Designing a minibinder against YrbL

The target is the PhoP regulatory network protein YrbL from Oceanospirillales: MDIPSLHLAGSSPVGKGKTRWVFEHPHDPDLLIKIHRHRVDTATGPFWKRWWARKQDRFLYRSGILRELSVFVDSRYGDQHAVNQHIVPVYGVADTDRGLGLVVAAARDISGQLAPTVLKLRKSGEMTPGRARALDKMLTLILDTDLLIGDLNQENIVLSQAGSEQEKFMLIDGLGERTLIPIQSWCTWAARRQKRVFVEKMRRRLRREGLL

The starting minibinder is: QEDYLFTLPNPKGFKKLSKDFKEIEKAILKALIRYLELISSGLDTDKKEKKKKEVIDSLKDIAKNLNIKDPKDKEAAKKLKEQVNRLIDYFENQ

The predicted pose of the binder on its target:
């Protein structure tokens, strides 16, 4: 195979989650590359600890990057979902010197910095009533979907193009880790419940702050 | 793009794709997902190679039978077929 790999080895990631690193695309500032963070090569100790770390690593790969791609495919090619407008698009899968990476859109503010999270907007006093209403509309769309959205939280929702008239809340992560669930109907029920709990908490916070 | 294993022809927004194009693109992405699941699995080498061949054969069938007649999709379909063939080549050499 003579397909050129993207060179990431000398780059510092712009984000680090439990299961993956996030790098800026070396040639396109509008793109990010998400790489699974392997833990098996750093595991030390007795054989059974290393064996267990490998099993856990395979589970984290399947529940992280692979699930994010699957949710994107389901949202793009399934029934028309209004929530898809709020899911950061996948552009492709790249071969890099750090392994296969998921190439996604970079959500940025008007100045070109990574878009602020809901948490940052609240903490900085920048969650205006208009922004709170826009977030609430997105939360309603999330509740109306059967998409398996794993870990919703205030750090996985950002305000893309913040500072412009086209600013829009987007899911950038939170499709990640889940406990192993062998029955698909249990996963759907749990995901729906988690969504309801998160939405209720978020709405309660915004009301306390006088924004809804 | 040259550095990509697979690139979506229309990555942004709500552009209306023909039903045939959507079905073919979805099938290719599902095959890619199956491959990624396979390389991350704990299956032994013989079982991995058998299942890898099944994924490759499904991609070859998609490429062989790719026939999108809608004129608005013709250039995108050509690019998609090229990408499927590159994907097959990549999987065969891993």
């Amino acid at each position: 195979m003579d397909i050129p790999s993207l060179h990431l080895a000398g780059s510092s990631p712009v984000g680090k989650g439990k299961t993956r690193w996030v790098f800026e695309h070396p040639h396109d500032p509008d793109l990010l590359i998400k790489i699974h963070r392997h833990r098996v090569d750093t595991a030390t100790g007795p054989f059974w600890k290393r064996w267990w770390a490998r099993k856990q690593d395979r589970f984290l790969y399947r529940s992280g990057i692979l699930r994010e791609l699957s949710v994107f495919v389901d949202s793009r090619y399934g029934d028309q979902h209004a929530v898809n407008q709020h899911i950061v698009p996948v552009y492709g899968v790249a071969d890099t010197d750090r392994g296969l990476g998921l190439v996604v859109a970079a959500a940025r503010d008007i100045s070109g910095q990574l878009a602020p999270t809901v948490l940052k907007l609240r903490k900085s006093g920048e969650m205006t009533p208009g922004r709170a209403r826009a977030l609430d509309k997105m939360l309603t769309l999330i509740l109306d979907t059967d998409l398996l959205i794993g870990d919703l939280n205030q750090e996985n929702i950002v305000l893309s193009q913040a500072g412009s008239e086209q600013e829009k809340f987007m899911l950038i992560d939170g499709l990640g880790e889940r406990t192993l669930i062998p029955i698909q109907s249990w996963c759907t029920w749990a995901a729906r419940r988690q969504k309801r709990v998160f939405v209720e908490k978020m709405r309660r916070r915004l009301r306390r702050e006088g924004l809804l | 793009q040259e550095d990509y294993l697979f690139t979506l022809p229309n990555p942004k927004g709500f552009k209306k794709l023909s039903k045939d194009f959507k079905e073919i693109e979805k099938a290719i992405l599902k095959a890619l997902i199956r491959y990624l699941e396979l390389i991350s699995s704990g299956l032994d080498t013989d079982k991995k190679e058998k299942k890898k061949k099944e994924v490759i054969d499904s991609l070859k069938d998609i490429a062989k039978n790719l026939n999108i007649k809608d004129p608005k999709d013709k250039e995108a379909a050509k690019k998609l077929k090229e990408q499927v063939n590159r994907l097959i080549d990549y999987f065969e050499n891993q």

All structures and binding effects here come from computation, not experiment.

The first candidate changes the binder by Phe6His, Glu25Val and Tyr90Phe. Its predicted hold on the target is far looser. Originally, Phe6 pairs its backbone with target Val93, Glu25 makes a salt bridge to target Arg76 and a hydrogen bond to target Tyr77, and Tyr90 rests on target Ile3 and Asp95. The candidate cannot be placed reliably, so contacts cannot explain the loss. The start remains the working design.

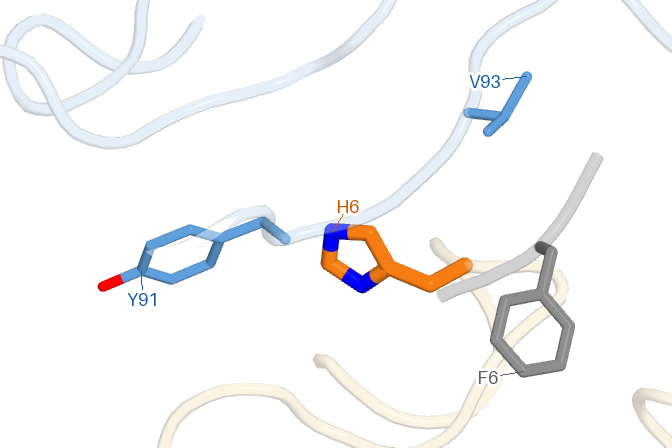
Phe6His, overlaid on the earlier pose, with the old side chain gray, the new one orange and target Tyr91 and Val93 blue. The close-ups each come from a single predicted structure, whose polar contacts are dashed; some don't hold up in repeat predictions, and the text doesn't count them.

The Asp3Phe, Thr7Ile, Glu82Lys variant has a higher estimated affinity than the working design. In the binder's opening loop, Asp3 touched only target Leu6. Phe3 also reaches His25 and His27 and forms a backbone hydrogen bond with Asp95. On the binder's strand, Ile7 settles against target Tyr91, which threonine only grazed. Position 82 makes no lasting contact either way. Added nonpolar contact probably explains the gain, and all three mutations are kept.

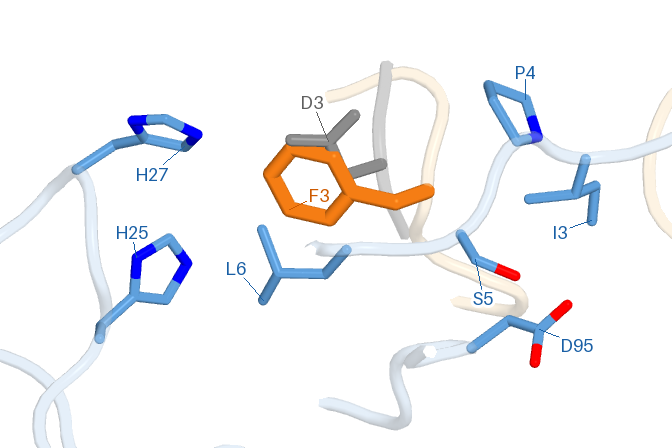
Asp3Phe with target Leu6, His25, His27 and Asp95.

Incorporating Phe3Gln, Tyr4Phe and Phe6Leu is predicted to reduce affinity. Gln3 largely gives up the ring's contacts, Phe4 lacks the hydroxyl that bonded to target His25, and Leu6 loses backbone pairing with target Val93. The binder's opening segment seems to loosen as a whole, and the candidate is dropped.

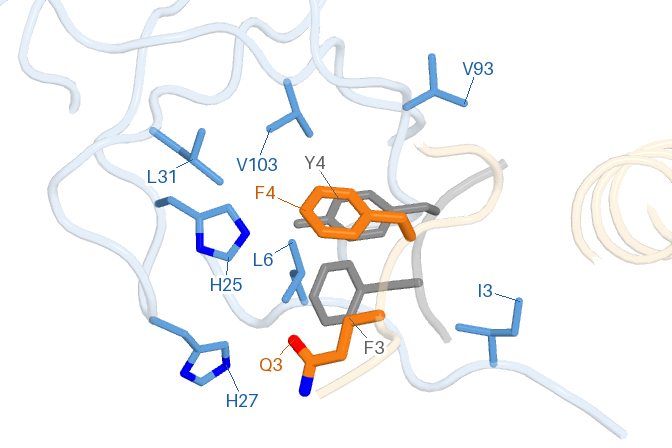
Phe3Gln and Tyr4Phe with target Leu6, His25, His27 and Val103.

With Glu2Ala, Leu29Tyr and Glu37Asp, the binder's modelled affinity rises. Ala2 keeps the contact with target Pro4. On the binder's first helix, Leu29 touched target Val73 and Tyr77. Tyr29 adds Leu69 and Phe72 and hydrogen-bonds to the backbone of Val90 and Tyr91. Asp37 retains the contact with target Leu66 and gains salt bridges to Arg58 and Arg62, suggesting that the shorter acid positions its charge better. The credit cannot be divided, and this becomes the working design.

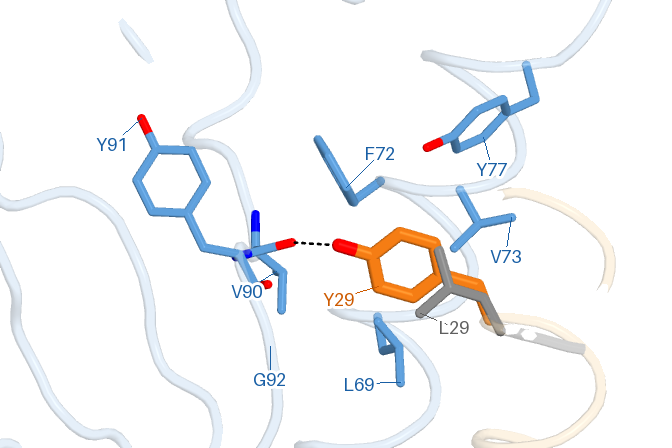
Leu29Tyr with target Leu69, Phe72, Val73, Tyr77, Val90 and Tyr91.

The next mutations are Asp37Asn and Arg86Gln. The computed grip is much looser. Asparagine resembles aspartate in size but is neutral, and the salt bridges to target Arg58 and Arg62 vanish. Gln86, in the binder's third helix, newly touches target Ile3. Lost charge pairing is the likelier cause, and neither mutation is kept.

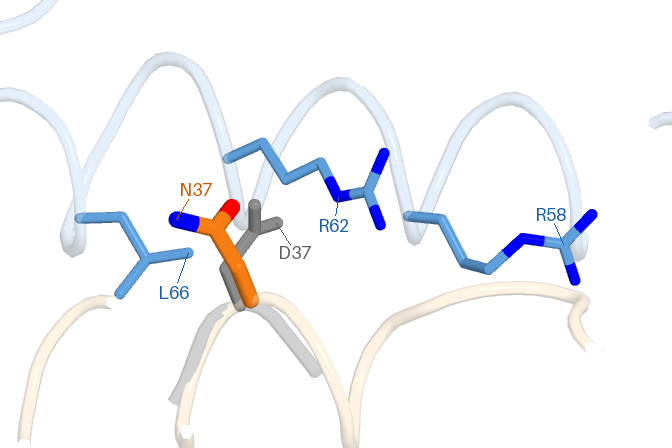
Asp37Asn with target Arg58, Arg62 and Leu66.

For Leu5Phe, Phe14Met and Ser40Glu, estimated affinity is close to that of the working design. Phe5 keeps backbone pairing with target Val93 but sheds leucine's side-chain contacts. Met14 leaves target Arg76 and Tyr77, while Glu40 loses serine's hydrogen bonds to target Arg58 and approaches the like-charged Asp57. New contacts from binder Phe6 to target Leu31 and Tyr91 may compensate. The working design stays.

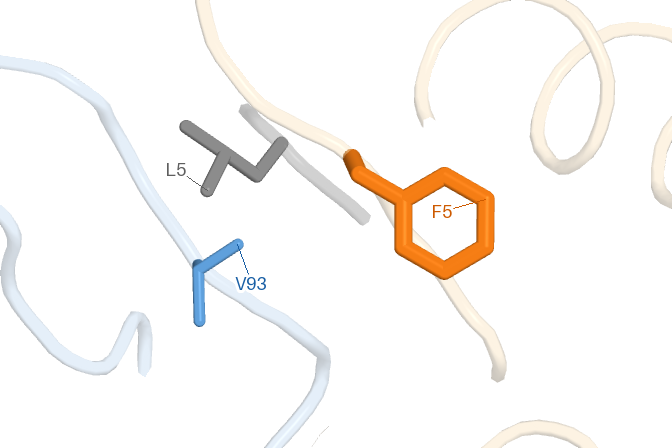
Leu5Phe with target Val93, the old binder overlaid on the new pose.

Introducing Leu5Arg, Tyr29Phe and Asp37Ser is expected to cut affinity sharply. Arg5 abandons the strand pairing with target Val93 and touches Ile3 instead. Phe29, lacking a hydroxyl, cannot bond to the target backbone, and Ser37 offers only a hydrogen bond to target Arg62 in place of salt bridges. Any of these losses could matter, and the candidate is set aside.

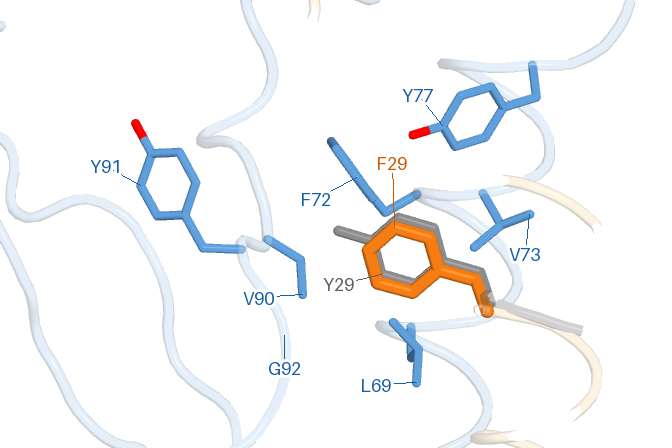
Tyr29Phe with target Leu69, Phe72, Val73, Tyr77, Val90 and Tyr91.

When Ile7Thr and Arg86Val modify the binder, its predicted affinity falls steeply. Ile7 lay against target Tyr91 and Val103, whereas the smaller, more polar threonine hardly engages the target. Val86 picks up target Ile3. Losing nonpolar contact at position 7 is a plausible cause, though position 86 may contribute. Both mutations are discarded.

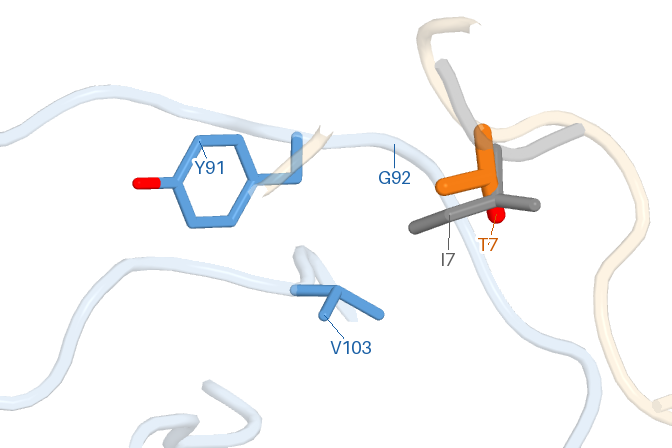
Ile7Thr with target Tyr91, Gly92 and Val103.

Now the changes are Phe6Val and Ile33Ala. The modelled hold is far weaker. Val6 preserves backbone pairing with target Val93, but Ala33 is too short to retain isoleucine's contacts with target Leu69 and Ser70. This probably leaves a gap between the helices, and the working design is unchanged.

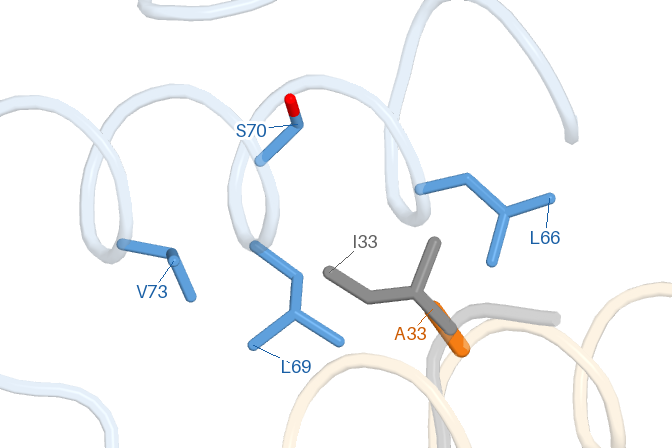
Ile33Ala with target Leu66, Leu69, Ser70 and Val73.

The Phe3Ile, Leu5Lys, Arg86Tyr variant is estimated to bind much more weakly than the working design. Ile3 loses the ring's contacts with target Ser5 and Leu6, and Tyr86 touches target Ile3. Lys5 gains a salt bridge to target Asp95, but binder positions 5 and 6 both lose backbone pairing with Val93. The new charge pair apparently cannot make up for these losses, and nothing is kept.

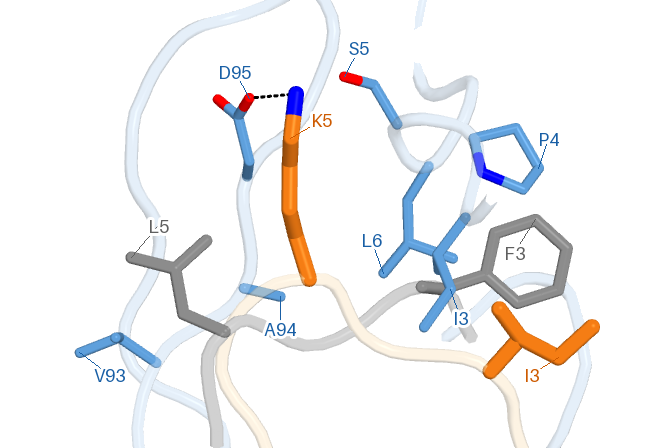
Leu5Lys and Phe3Ile with target Ser5, Leu6, Val93 and Asp95.

Adding Glu25Asp and Ile33Thr is predicted to reduce affinity greatly. Glu25 bonded to target Tyr77, and Ile33 met target Leu69 and Ser70. Both replacements are shorter and may fall short of these partners, but no trustworthy pose emerges to show it. The candidate is dropped.

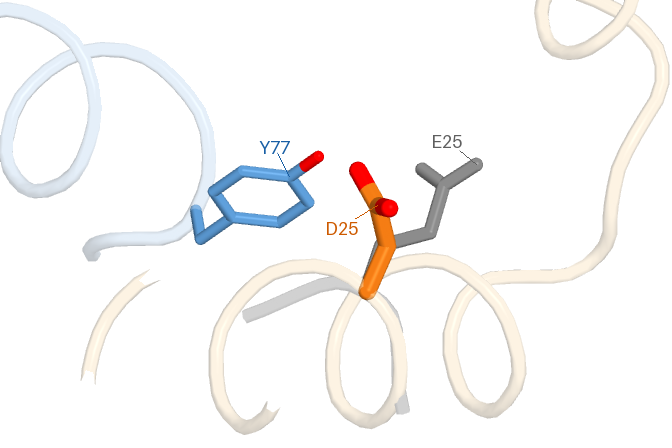
Glu25Asp with target Tyr77, the variant overlaid on the earlier pose.

Through Ala2Leu, Phe14Val and Ile33Phe, computed affinity drops markedly. Leu2 only brushes target Pro4, and Val14 leaves target Arg76 and Tyr77. Phe33 reaches target Ile65, Leu66 and Leu69, but the binder shifts and its Tyr4 loses the bond to target His25. Since smaller residues also fared poorly, position 33 may need isoleucine's particular size and shape. The working design stands.

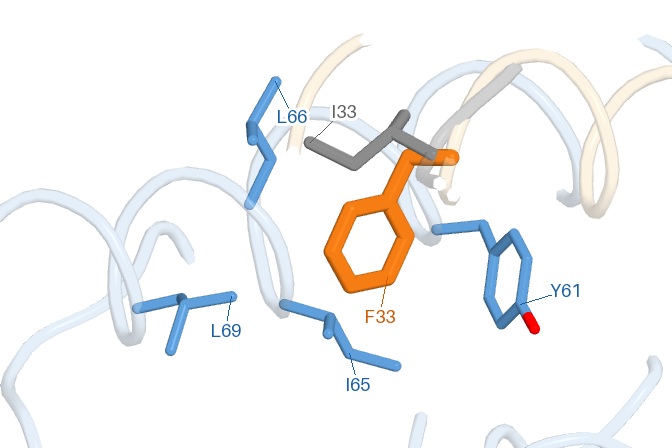
Ile33Phe with target Tyr61, Ile65, Leu66 and Leu69, the old binder overlaid on the new pose.

Consider Phe3Tyr with Glu25Lys. The predicted hold is much looser. Tyr3 slips away from target Ser5 and Leu6, perhaps because its hydroxyl fits poorly. Lys25 still leans on target Tyr77 but loses the hydrogen bond and reverses the charge near target Arg76. Neither mutation is carried forward.

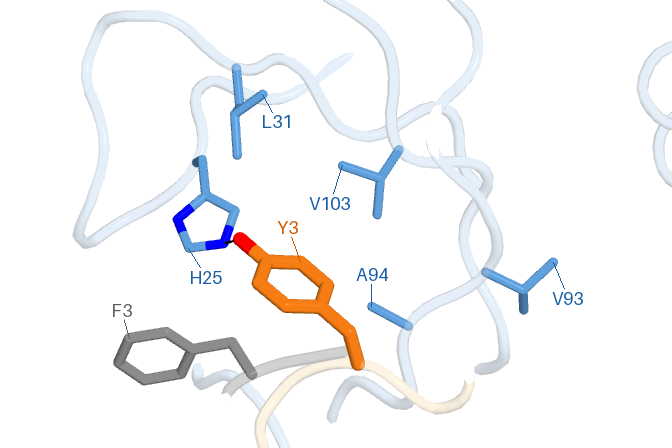
Phe3Tyr with target His25, Leu31, Val93 and Ala94, the old binder overlaid on the new pose.

With Phe3Leu, Glu25Asn and Arg86Lys, estimated affinity lies far below that of the working design. Leu3 makes only glancing contact, suggesting that nonpolar character alone is insufficient here. Asn25 touches target Tyr77 without glutamate's hydrogen bond, and Lys86, like arginine, has no lasting contact. This candidate is also set aside.

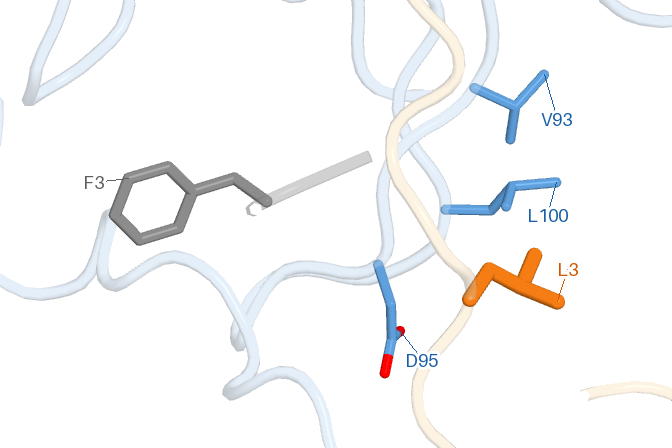
Phe3Leu with target Val93, Asp95 and Leu100, the old binder overlaid on the new pose.

Incorporating Pro11Trp and Phe21Ile is expected to boost affinity. Pro11, in a binder loop, touched only target Tyr91. The broad tryptophan ring keeps that contact and extends to Asp28, Asp30 and Leu31. Position 21 stays out of steady contact, so the tryptophan is the likelier source of the gain. Both mutations enter the working design.

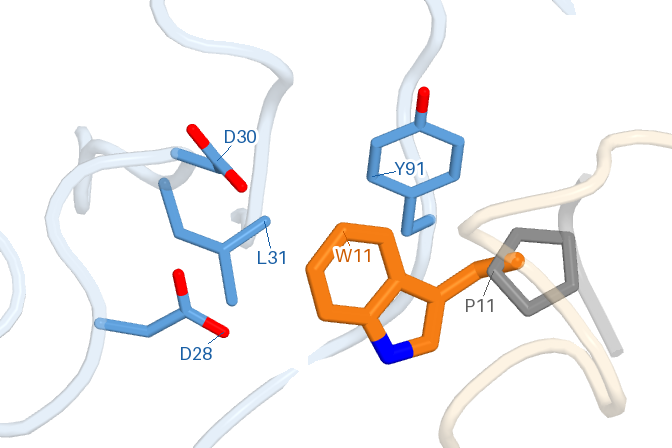
Pro11Trp with target Asp28, Asp30, Leu31 and Tyr91.

Under Phe6Val, Ile7Ala and Leu17Glu, modelled affinity falls. Glu17 makes a salt bridge to target Arg76, which leucine scarcely reached. However, Val6 loses backbone pairing with target Val93, Ala7 retreats from target Tyr91, and the pose shifts. The loosened strand seems to outweigh the new bridge, and the candidate is dropped.

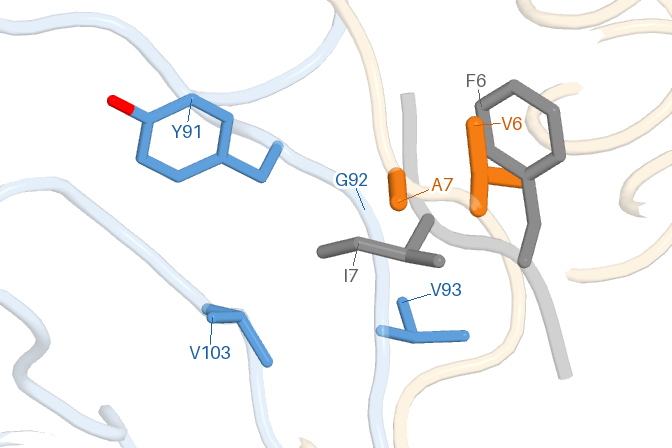
Ile7Ala and Phe6Val with target Tyr91, Gly92, Val93 and Val103.

Another candidate combines Leu8Trp, Glu25Gln and Asp37Met. Its predicted hold is far looser. Trp8 keeps leucine's backbone bond to target Tyr91 and adds contacts with Phe72, Val90 and Gly92. Gln25 preserves the hydrogen bond to target Tyr77 but is uncharged, and Met37 forfeits the salt bridges to target Arg58 and Arg62. Removing both acids probably costs more than the larger ring gains, and the working design stays.

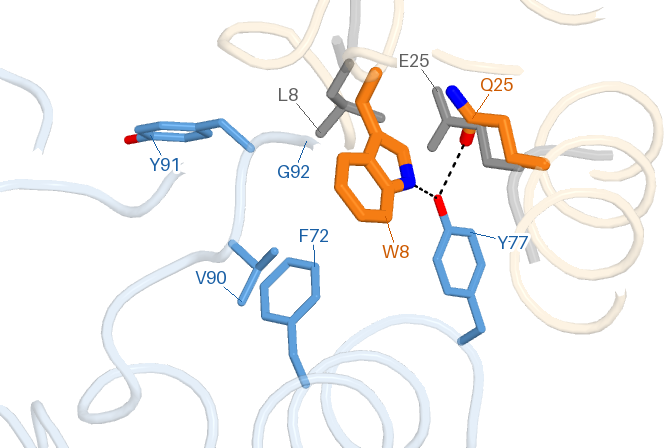
Leu8Trp and Glu25Gln with target Phe72, Tyr77, Val90, Tyr91 and Gly92.

The best design carries Glu2Ala, Asp3Phe, Thr7Ile, Pro11Trp, Phe21Ile, Leu29Tyr, Glu37Asp and Glu82Lys. It has a confidently modelled interface and is predicted to bind far better than the start. Its sequence is: QAFYLFILPNWKGFKKLSKDIKEIEKAIYKALIRYLDLISSGLDTDKKEKKKKEVIDSLKDIAKNLNIKDPKDKEAAKKLKKQVNRLIDYFENQ

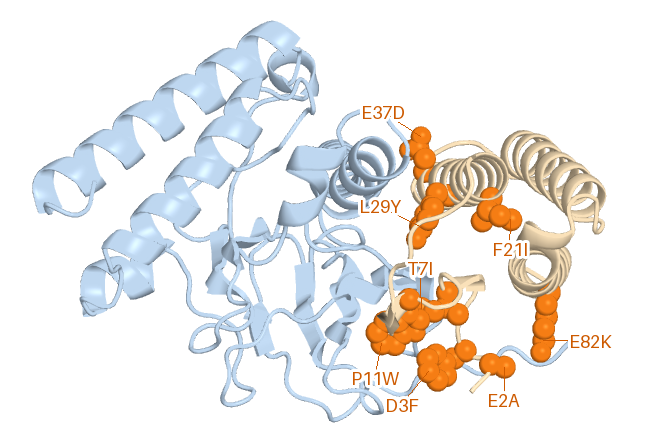
The final complex, with the target pale blue, the binder pale orange and side chains that differ from the start as orange spheres.

The predictions favor a binder that pairs its backbone with the target strand at Tyr91 and Val93, using nonpolar residues at binder positions 5 to 8. Around this strand they favor Phe3 against target Leu6, His25 and His27, Tyr4 bonding to His25, and Trp11 spreading from Tyr91 toward Asp28 and Leu31. Along the binder's first helix they favor Glu25 at target Tyr77, Tyr29 combining ring contacts with a bond to the target backbone, Ile33 against Leu69, and Asp37 facing Arg58 and Arg62.

They disfavor positive charge at binder position 5, smaller residues at 6 and 7, replacing Phe3, Glu25 or Ile33, and removing the charge at 37. Every mutation was tested alongside others, so each of these preferences is an inference.